A minibinder against bacterial thioredoxin-dependent peroxiredoxin

The starting design was an 87-residue helical minibinder that lay against its target, a bacterial thioredoxin-dependent peroxiredoxin, mainly along its third helix. All structures and binding effects described here were computed, not measured.

Target sequence: MASSKLLEVGTRAPAFGLKDQDGTLRRLSHFKGRPVVLYFYPRDMTSGCTAQACEFRDQFPDFAALEVPVLGISPDAVDSHRKFADKHDLPFTLLADPKDDSGTPAVCEKYGVWQEKSMYGRRYKGVVRTTYLISPTGRITHRFDKVKPKEHAALVLQKLHEIA

Starting design: SKKSRAERRRELSKKFHALYRKFRKEVRKLKKLKKFSKRRYRRYRKILRILKRTIKRAPASGLEIMYDAFRRFYNRLKKYVRRKLRQ

Predicted starting complex, target first:
């Protein structure tokens, strides 16, 4: 069942300050005045997460032409993001949201994407693959639930053109 | 004093053009490597075309994050080429 924890369209996107793959601090407020693509994925280097990232890479010039940053967030560390980006030539920003002392990635939690999952009868918490479009004023304008990695970047780009 | 929006846009445009010129040179070097990688060359050629298109669309102010993205492509390529030329 789609979680009621996911943020609804129209709500203010929670603030954050996270390091990118180069160790540079990026804050959501740094992007005010332009739409933002903010996507959450479970883990670097898995086949689904790699396919999704490569699709955003391949569509990068169209996002750049619209002046729309693409930010990916996962609980992986800065060094993991650097390796992931290096291996697959990812140009856009990957933000590290490492688990805190309680085992919770704080920004993933604030965006409602840190949820209980079940695999092989075991229950555990993880990131559900979600993409938010954030307006130039910091409000969520669209949400992609149950994201399928292939062709996702094209669907995001199509939506950006529709709400422009 | 703070720079105007127009000044920042001009500075960013200069950075993009300078980066494009350097990046193009490094991509050309890939064809001269002892162990030429057709797949790697195709990948960086695509990235270079994307950068050229970005310049043509006159990226506006506030695109420093996009410059950072292309700089990451360039720096990785430069390190690879330098390493392979030493072999």
């Amino acid at each position: 069942m789609a979680s009621s924890k996911l943020l609804e369209v129209g709500t203010r996107a929670p603030a954050f300050g996270l390091k990118d793959q180069d160790g540079t601090l990026r804050r959501l407020s740094h992007f005010k005045g332009r739409p933002v693509v903010l996507y959450f994925y479970p883990r670097d280097m898995t086949s689904g997460c790699t396919a999704q990232a490569c699709e955003f890479r391949d569509q990068f010039p169209d996002f750049a032409a619209l002046e729309v940053p693409v930010l990916g967030i996962s609980p992986d560390a800065v060094d993991s993001h650097r390796k992931f980006a290096d291996k697959h030539d990812l140009p856009f920003t990957l933000l590290a949201d490492p688990k805190d002392d309680s085992g919770t990635p704080a920004v993933c939690e604030k965006y409602g994407v840190w949820q209980e999952k079940s695999m092989y009868g075991r229950r555990y918490k993880g990131v559900v693959r979600t993409t938010y479009l954030i307006s130039p004023t910091g409000r969520i304008t669209h949400r992609f639930d149950k994201v399928k990695p292939k062709e996702h970047a094209a669907l995001v780009l199509q939506k950006l053109h529709e709400i422009a | 004093s703070k720079k105007s929006r127009a000044e920042r846009r001009r500075e960013l445009s200069k950075k993009f053009h300078a980066l494009y010129r350097k990046f193009r040179k490094e991509v050309r070097k890939l064809k001269k490597l002892k162990k030429f990688s057709k797949r790697r060359y195709r990948r960086y050629r695509k990235i270079l075309r994307i950068l050229k298109r970005t310049i043509k669309r006159a990226p506006a102010s506030g695109l420093e994050i996009m410059y950072d993205a292309f700089r990451r492509f360039y720096n990785r390529l430069k390190k690879y080429v330098r390493r392979k030329l030493r072999q």

On binder helix 3, Ile65, Met66, Ala69 and Phe73 covered a nonpolar patch formed by the target's Phe31, Phe60, Ala64, Pro69 and Pro91. Around it, binder Asp68 paired with target Arg26, binder Arg72 with target Asp20 and Asp22, and binder Arg76 with target Asp89. Helix 2 contributed through Ile50. Each round made one or two swaps in the parent, meaning the best design up to that point.

Round 1 tried I50K in helix 2 and A60K in helix 3. Ile50 had rested on target Pro61, while Ala60 had no lasting contact. Predicted binding held steady, and the parent was kept. Lys50 lay against target Pro61 and Ala65 and formed a salt bridge with Asp62. The new charge pair may have merely offset the loss of a branched hydrophobic side chain.

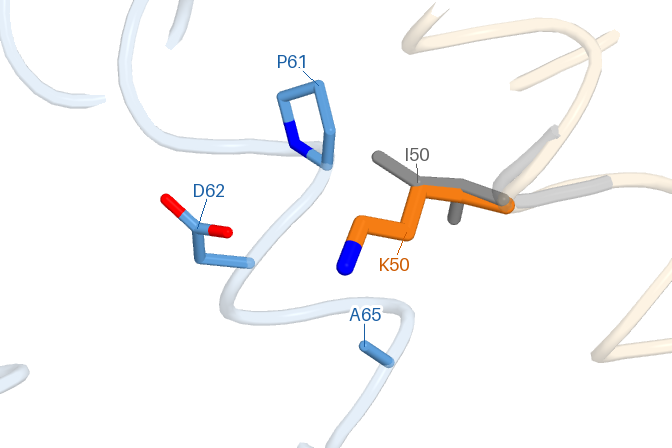
I50K near target Pro61, Asp62 and Ala65, with the old binder overlaid on the new pose, the old side chain gray, the new one orange and target residues blue. Dashes in these pictures mark polar contacts in a single prediction; the text goes by what most predictions agree on, which may be fewer bonds.

Round 2 evaluated R76Y and K79R in helix 3. Arg76 had paired with target Asp89, and Lys79 had no regular partner. This binder was predicted to bind more strongly than the parent and replaced it. Tyr76 lay against target Arg57 and Asp89, while Arg79 took over the salt bridge. Together the swaps plausibly added aromatic packing without giving up the charge pair, though neither was tested alone.

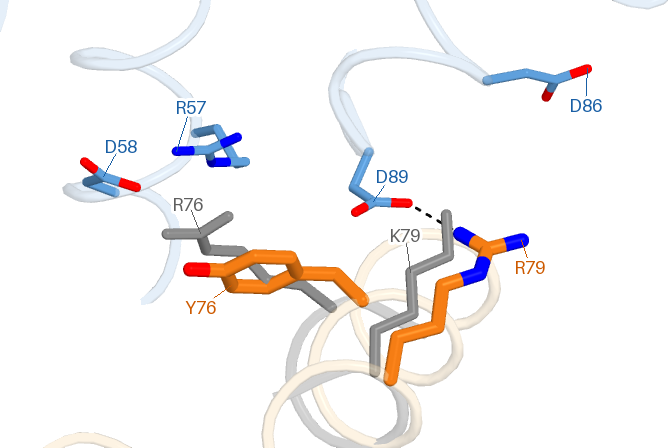
R76Y and K79R near target Arg57 and Asp89, with the old binder overlaid on the new pose.

Round 3 made F73Y in helix 3, where the phenylalanine had touched target Phe60, Pro61 and Pro91. The binder bearing it engaged the target more tightly in the model and became the parent. Tyr73 stayed against target Phe60 and Pro91 and hydrogen-bonded to the backbone of Arg57. The hydroxyl probably helped by finding a polar partner while the ring kept its nonpolar surroundings.

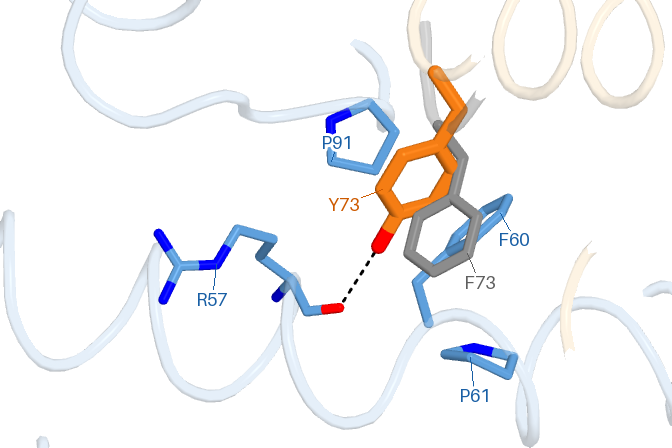
F73Y among target Arg57, Phe60, Pro61 and Pro91.

Round 4 tried I47F and I50V in helix 2. Both isoleucines had touched target Pro61, and Ile50 also reached Ala64 and Ala65. Modelled binding stayed about level, so the parent stood. Phe47 extended to target Phe60, while Val50 kept the alanines but left Pro61. Packing gained at one position may have balanced packing lost at the other.

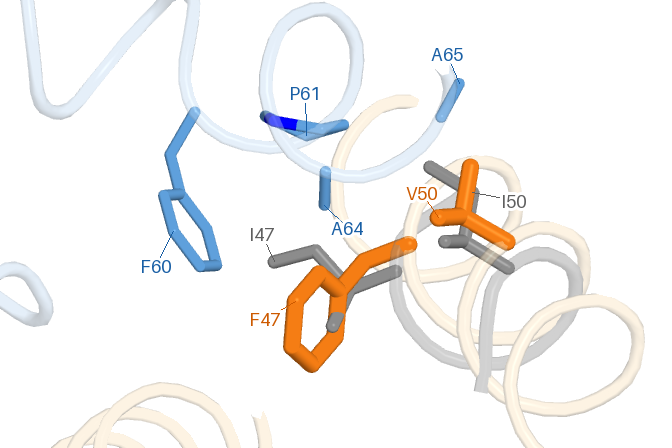
I47F and I50V beside target Phe60, Pro61, Ala64 and Ala65.

Round 5 evaluated I50V with A69M in helix 3. Ile50 had covered target Pro61, Ala64 and Ala65, and Ala69 had touched target Phe60. This binder was computed to bind more strongly, and both swaps were carried forward. The pose shifted, placing Val50 against target Ala65 and Glu67 and Met69 against target Pro69. Binder Tyr44 settled onto target Phe60 and Pro61, and binder Arg43 paired with target Asp62. The gain may have come from this reseating of helix 2, with neither swap clearly responsible.

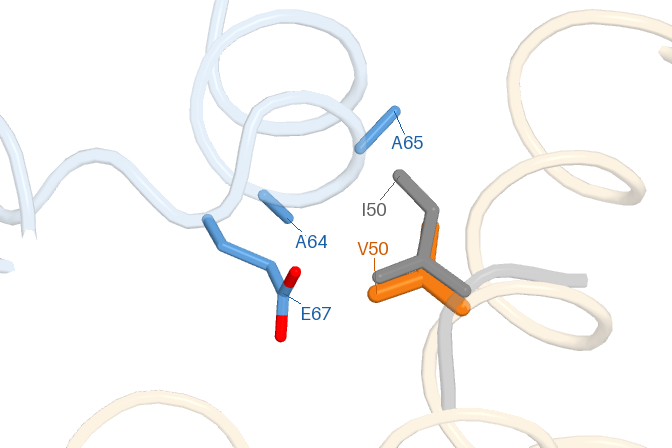
I50V near target Ala64, Ala65 and Glu67, with the old binder overlaid on the new pose.

Round 6 combined K46L and I47N in helix 2. Lys46 had leaned on target Ala65, and Ile47 on target Pro61 and Ala64. The resulting binder was predicted to engage far less tightly than the parent and was set aside. Leu46 still met target Ala65, while Asn47 hydrogen-bonded to the backbone of target Pro61 but lost Ala64. A polar amide on a nonpolar surface seemed the likelier liability.

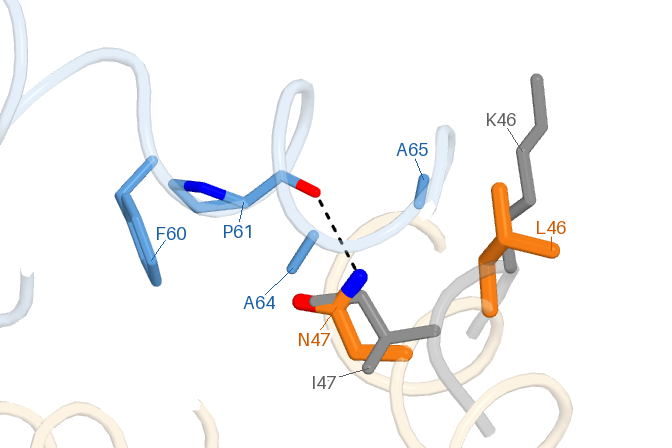
K46L and I47N beside target Pro61, Ala64 and Ala65.

Round 7 tried R43K in helix 2 and N75K in helix 3. Arg43 had hydrogen-bonded to target Gln59, lain against Pro61 and paired with Asp62, whereas Asn75 had no persistent contact. Predicted binding dropped sharply, and neither swap was kept. Lys43 retained only target Pro61, and Lys75 found no partner. The lost polar contacts were a plausible cause, although this pair could not establish that.

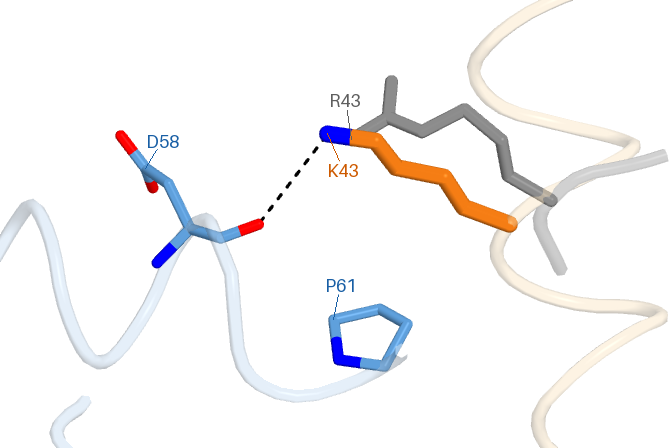
R43K near target Asp58 and Pro61, with the old binder overlaid on the new pose.

Round 8 evaluated R40K and I47N in helix 2. Arg40 had no settled contact, while Ile47 sat on target Pro61 and Ala64. This binder bound far more weakly in the model and was discarded. Lys40 stayed free, and Asn47 only grazed target Pro61, Ala64 and Ala65. A second large loss involving asparagine pointed toward position 47.

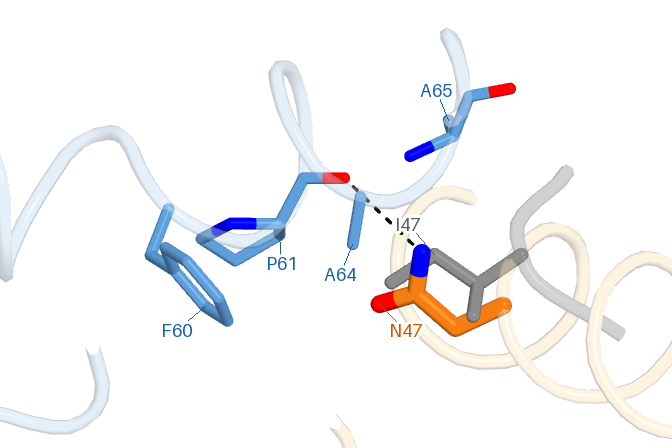
I47N beside target Phe60, Pro61, Ala64 and Ala65.

Round 9 paired R43K with K46L. Arg43 had spanned target Gln59, Pro61 and Asp62, and Lys46 had touched target Ala65. The binder bearing both was expected to engage less tightly than the parent, which stayed. Lys43 kept the salt bridge to target Asp62 but lost Gln59 and Pro61, and Leu46 remained on target Ala65. Charge alone apparently did not replace what arginine supplied.

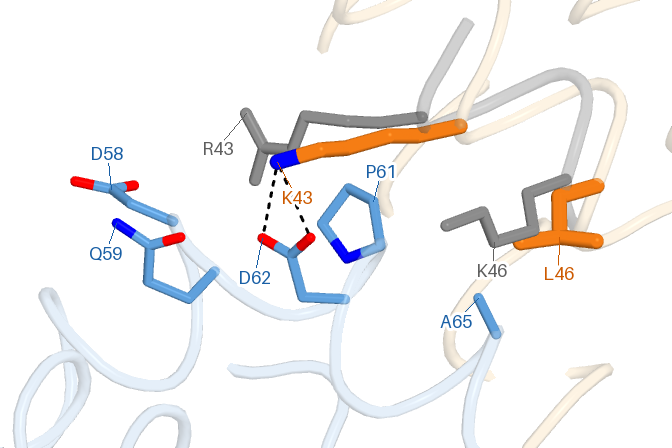
R43K and K46L near target Gln59, Pro61, Asp62 and Ala65.

Round 10 tried R43K alone, replacing the arginine that held target Gln59, Pro61 and Asp62. Computed binding fell steeply, and the swap was dropped. Lys43 still touched target Pro61 and paired with Asp62, but the hydrogen bond to Gln59 was gone. Arginine's broad guanidinium group can probably serve neighboring partners at once in a way lysine's amine cannot. The milder loss in round 9 suggested that Leu46 partly compensated, though its contacts did not show how.

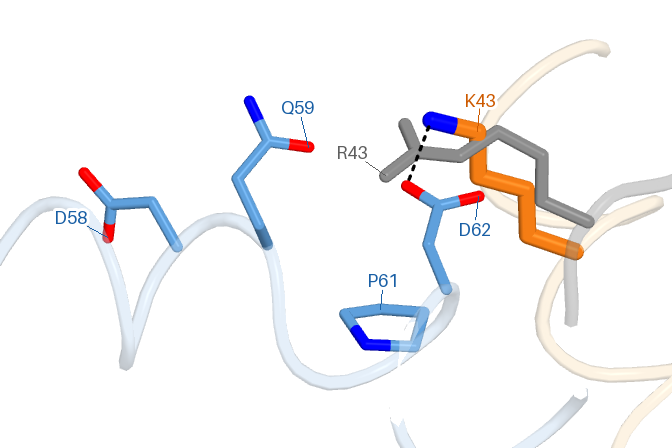
R43K beside target Asp58, Gln59, Pro61 and Asp62.

Round 11 evaluated M66F in helix 3, where methionine had lain against target Arg34 and Glu67. This binder was predicted to bind more weakly than the parent and was not kept. Phe66 touched target Ala64, Glu67, Val68 and Pro69, but the pose shifted. Binder Arg43 lost its salt bridge, and binder Tyr44 left target Phe60 and Pro61. The rigid ring may have won local contact at the expense of helix 2.

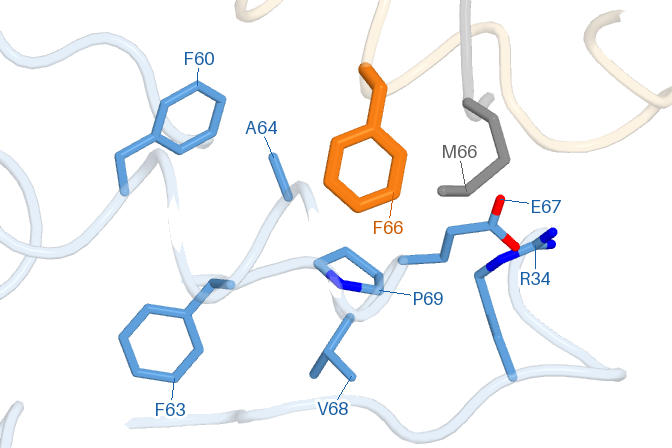
M66F among target Arg34, Ala64, Glu67, Val68 and Pro69.

Round 12 made I47N by itself, removing the isoleucine that covered target Pro61 and Ala64. The binder bearing it engaged far less tightly in the model, leaving the parent in place. Asn47 touched only target Pro61, and binder Tyr44 lost target Phe60, as in rounds 6 and 8. This swap was thus enough for a large loss, probably because the amide gave up water without replacing the hydrophobic packing.

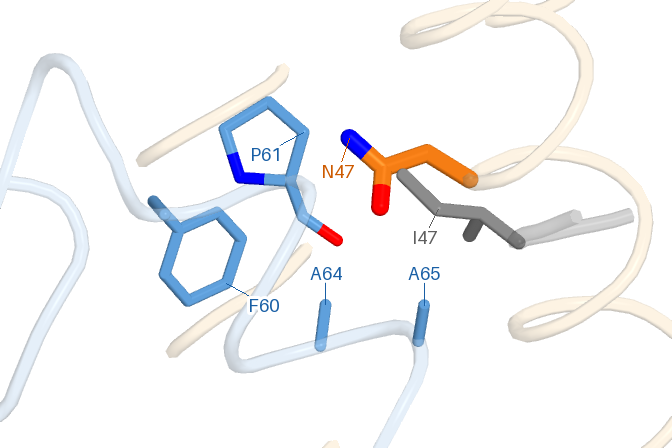
I47N with target Phe60, Pro61, Ala64 and Ala65.

Round 13 tried R43K with A58M, in the loop between helices 2 and 3. Arg43 had engaged target Gln59, Pro61 and Asp62, and Ala58 had no stable contact. Predicted binding dropped a long way, so the parent remained. Lys43 held only target Asp62, and Met58 found no partner. The lysine probably accounted for the loss, given round 10.

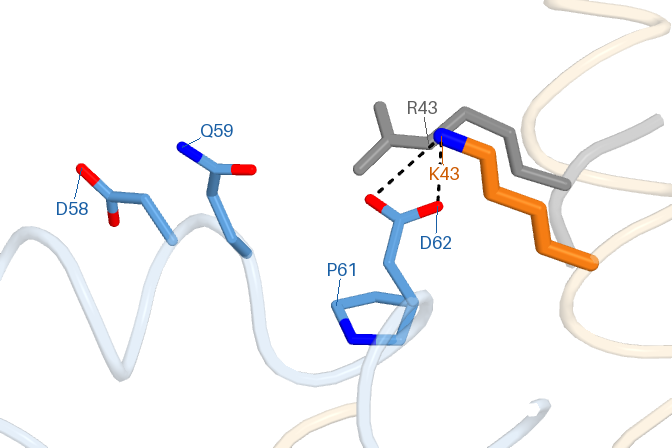
R43K near target Gln59, Pro61 and Asp62.

Round 14 evaluated F23I in helix 1 and V50E in helix 2. Phe23 had just brushed target Phe60, and Val50 had rested on target Ala65 and Glu67. This binder was computed to bind far more weakly and was set aside. Ile23 made no lasting contact, while Glu50 lay against target Ala64, Ala65 and Glu67. Repulsion between the neighboring glutamates was a likely cost, but removing the ring from helix 1 could also have mattered.

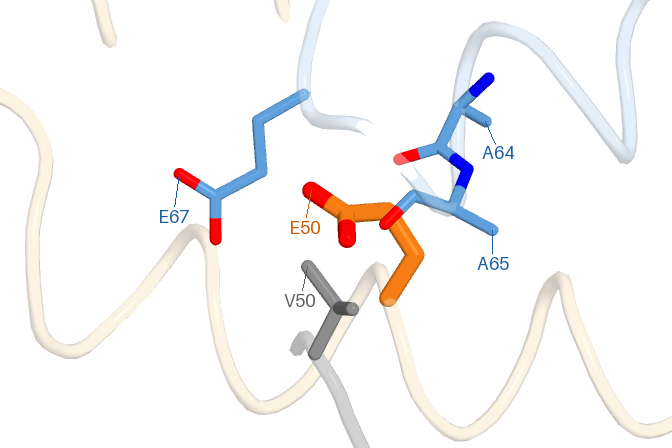
V50E beside target Ala64, Ala65 and Glu67.

Round 15 combined R43K with Y76R. Arg43 had held target Gln59, Pro61 and Asp62, and Tyr76 had nestled among target Arg57, Phe60, Asp89 and Pro91. The binder bearing both was predicted to engage far less tightly and was discarded. In a shifted pose, Lys43 touched only target Pro61. Arg76 paired with target Asp58, but left Phe60 and Pro91 and came close to the positive Arg57. That looked unfavorable, although R43K alone had already caused a large loss.

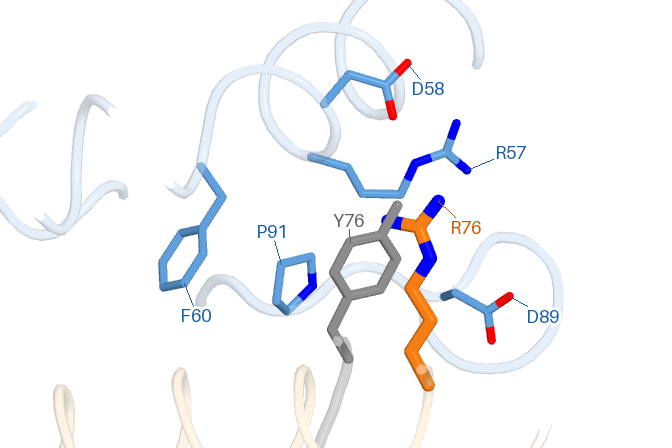
Y76R among target Arg57, Asp58, Phe60, Asp89 and Pro91.

Round 16 tried Y76L, replacing the helix 3 ring that touched target Arg57, Phe60, Asp89 and Pro91. Modelled binding fell sharply, and the tyrosine stayed. Leu76 reached only target Asp89, while binder Arg43 lost its salt bridge and binder Tyr44 its packing. Leucine was probably too short to span this site, so hydrophobic character alone did not suffice.

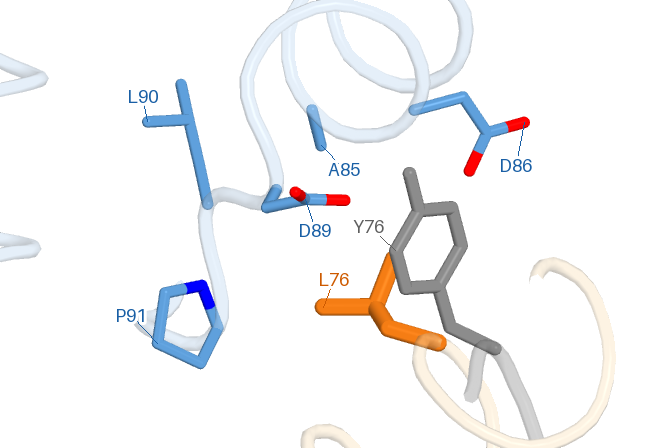
Y76L near target Asp89, Leu90 and Pro91, with the old binder overlaid on the new pose.

Round 17 evaluated V50M and M69W. Val50 had touched target Ala65 and Glu67, and Met69 had touched target Pro69. This binder was predicted to bind far more weakly and was not kept. Met50 met only target Ala65, while Trp69 spread across target Phe60, Phe63, Ala64, Val68, Pro69, Val70 and Phe92. The pose shifted, again costing binder Arg43 its salt bridge and binder Tyr44 its packing. The bulky indole may have displaced helix 2, though the swaps were not separated.

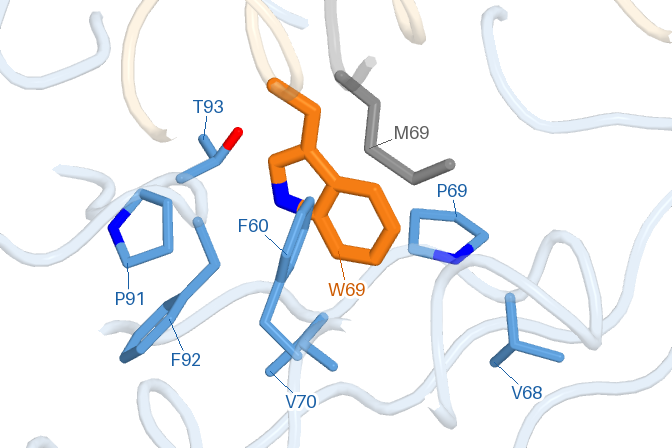
M69W among target Phe60, Val68, Pro69, Val70 and Phe92.

The best design overall came from round 5 and carried I50V, A69M, F73Y, R76Y and K79R. It was predicted to bind far more strongly than the starting design, with a confidently modelled interface.

Final design: SKKSRAERRRELSKKFHALYRKFRKEVRKLKKLKKFSKRRYRRYRKILRVLKRTIKRAPASGLEIMYDMFRRYYNYLKRYVRRKLRQ

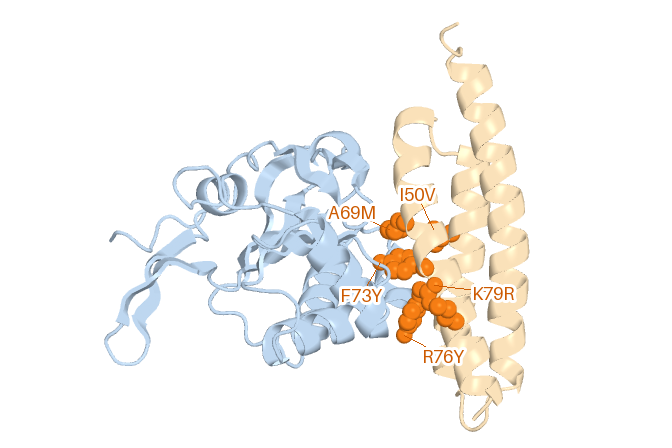
The whole final complex, with the target pale blue, the binder pale orange and side chains that differ from the start as orange spheres.

The predictions favored a binder that covered the target's nonpolar Phe60, Pro61, Ala64 and Pro91 with both helices 2 and 3. On helix 3, they favored tyrosine at 73, offering a ring and a hydroxyl, and a broad aromatic tyrosine at 76, accompanied by Arg79 for target Asp89. On helix 2, they favored arginine at 43, reaching target Gln59 and Asp62, and a hydrophobic side chain at 47. Valine at 50 and methionine at 69 were favored as a pair. Binder Asp68 and Arg72 supplied further salt bridges but were never varied.

The predictions disfavored lysine at binder position 43, asparagine at 47, phenylalanine at 66 and leucine at 76. Less certainly, since they came in paired swaps, they also argued against an acid at 50 beside target Glu67 and tryptophan at 69. Extra local contact was a poor trade when it came with binder Arg43 and Tyr44 losing their partners.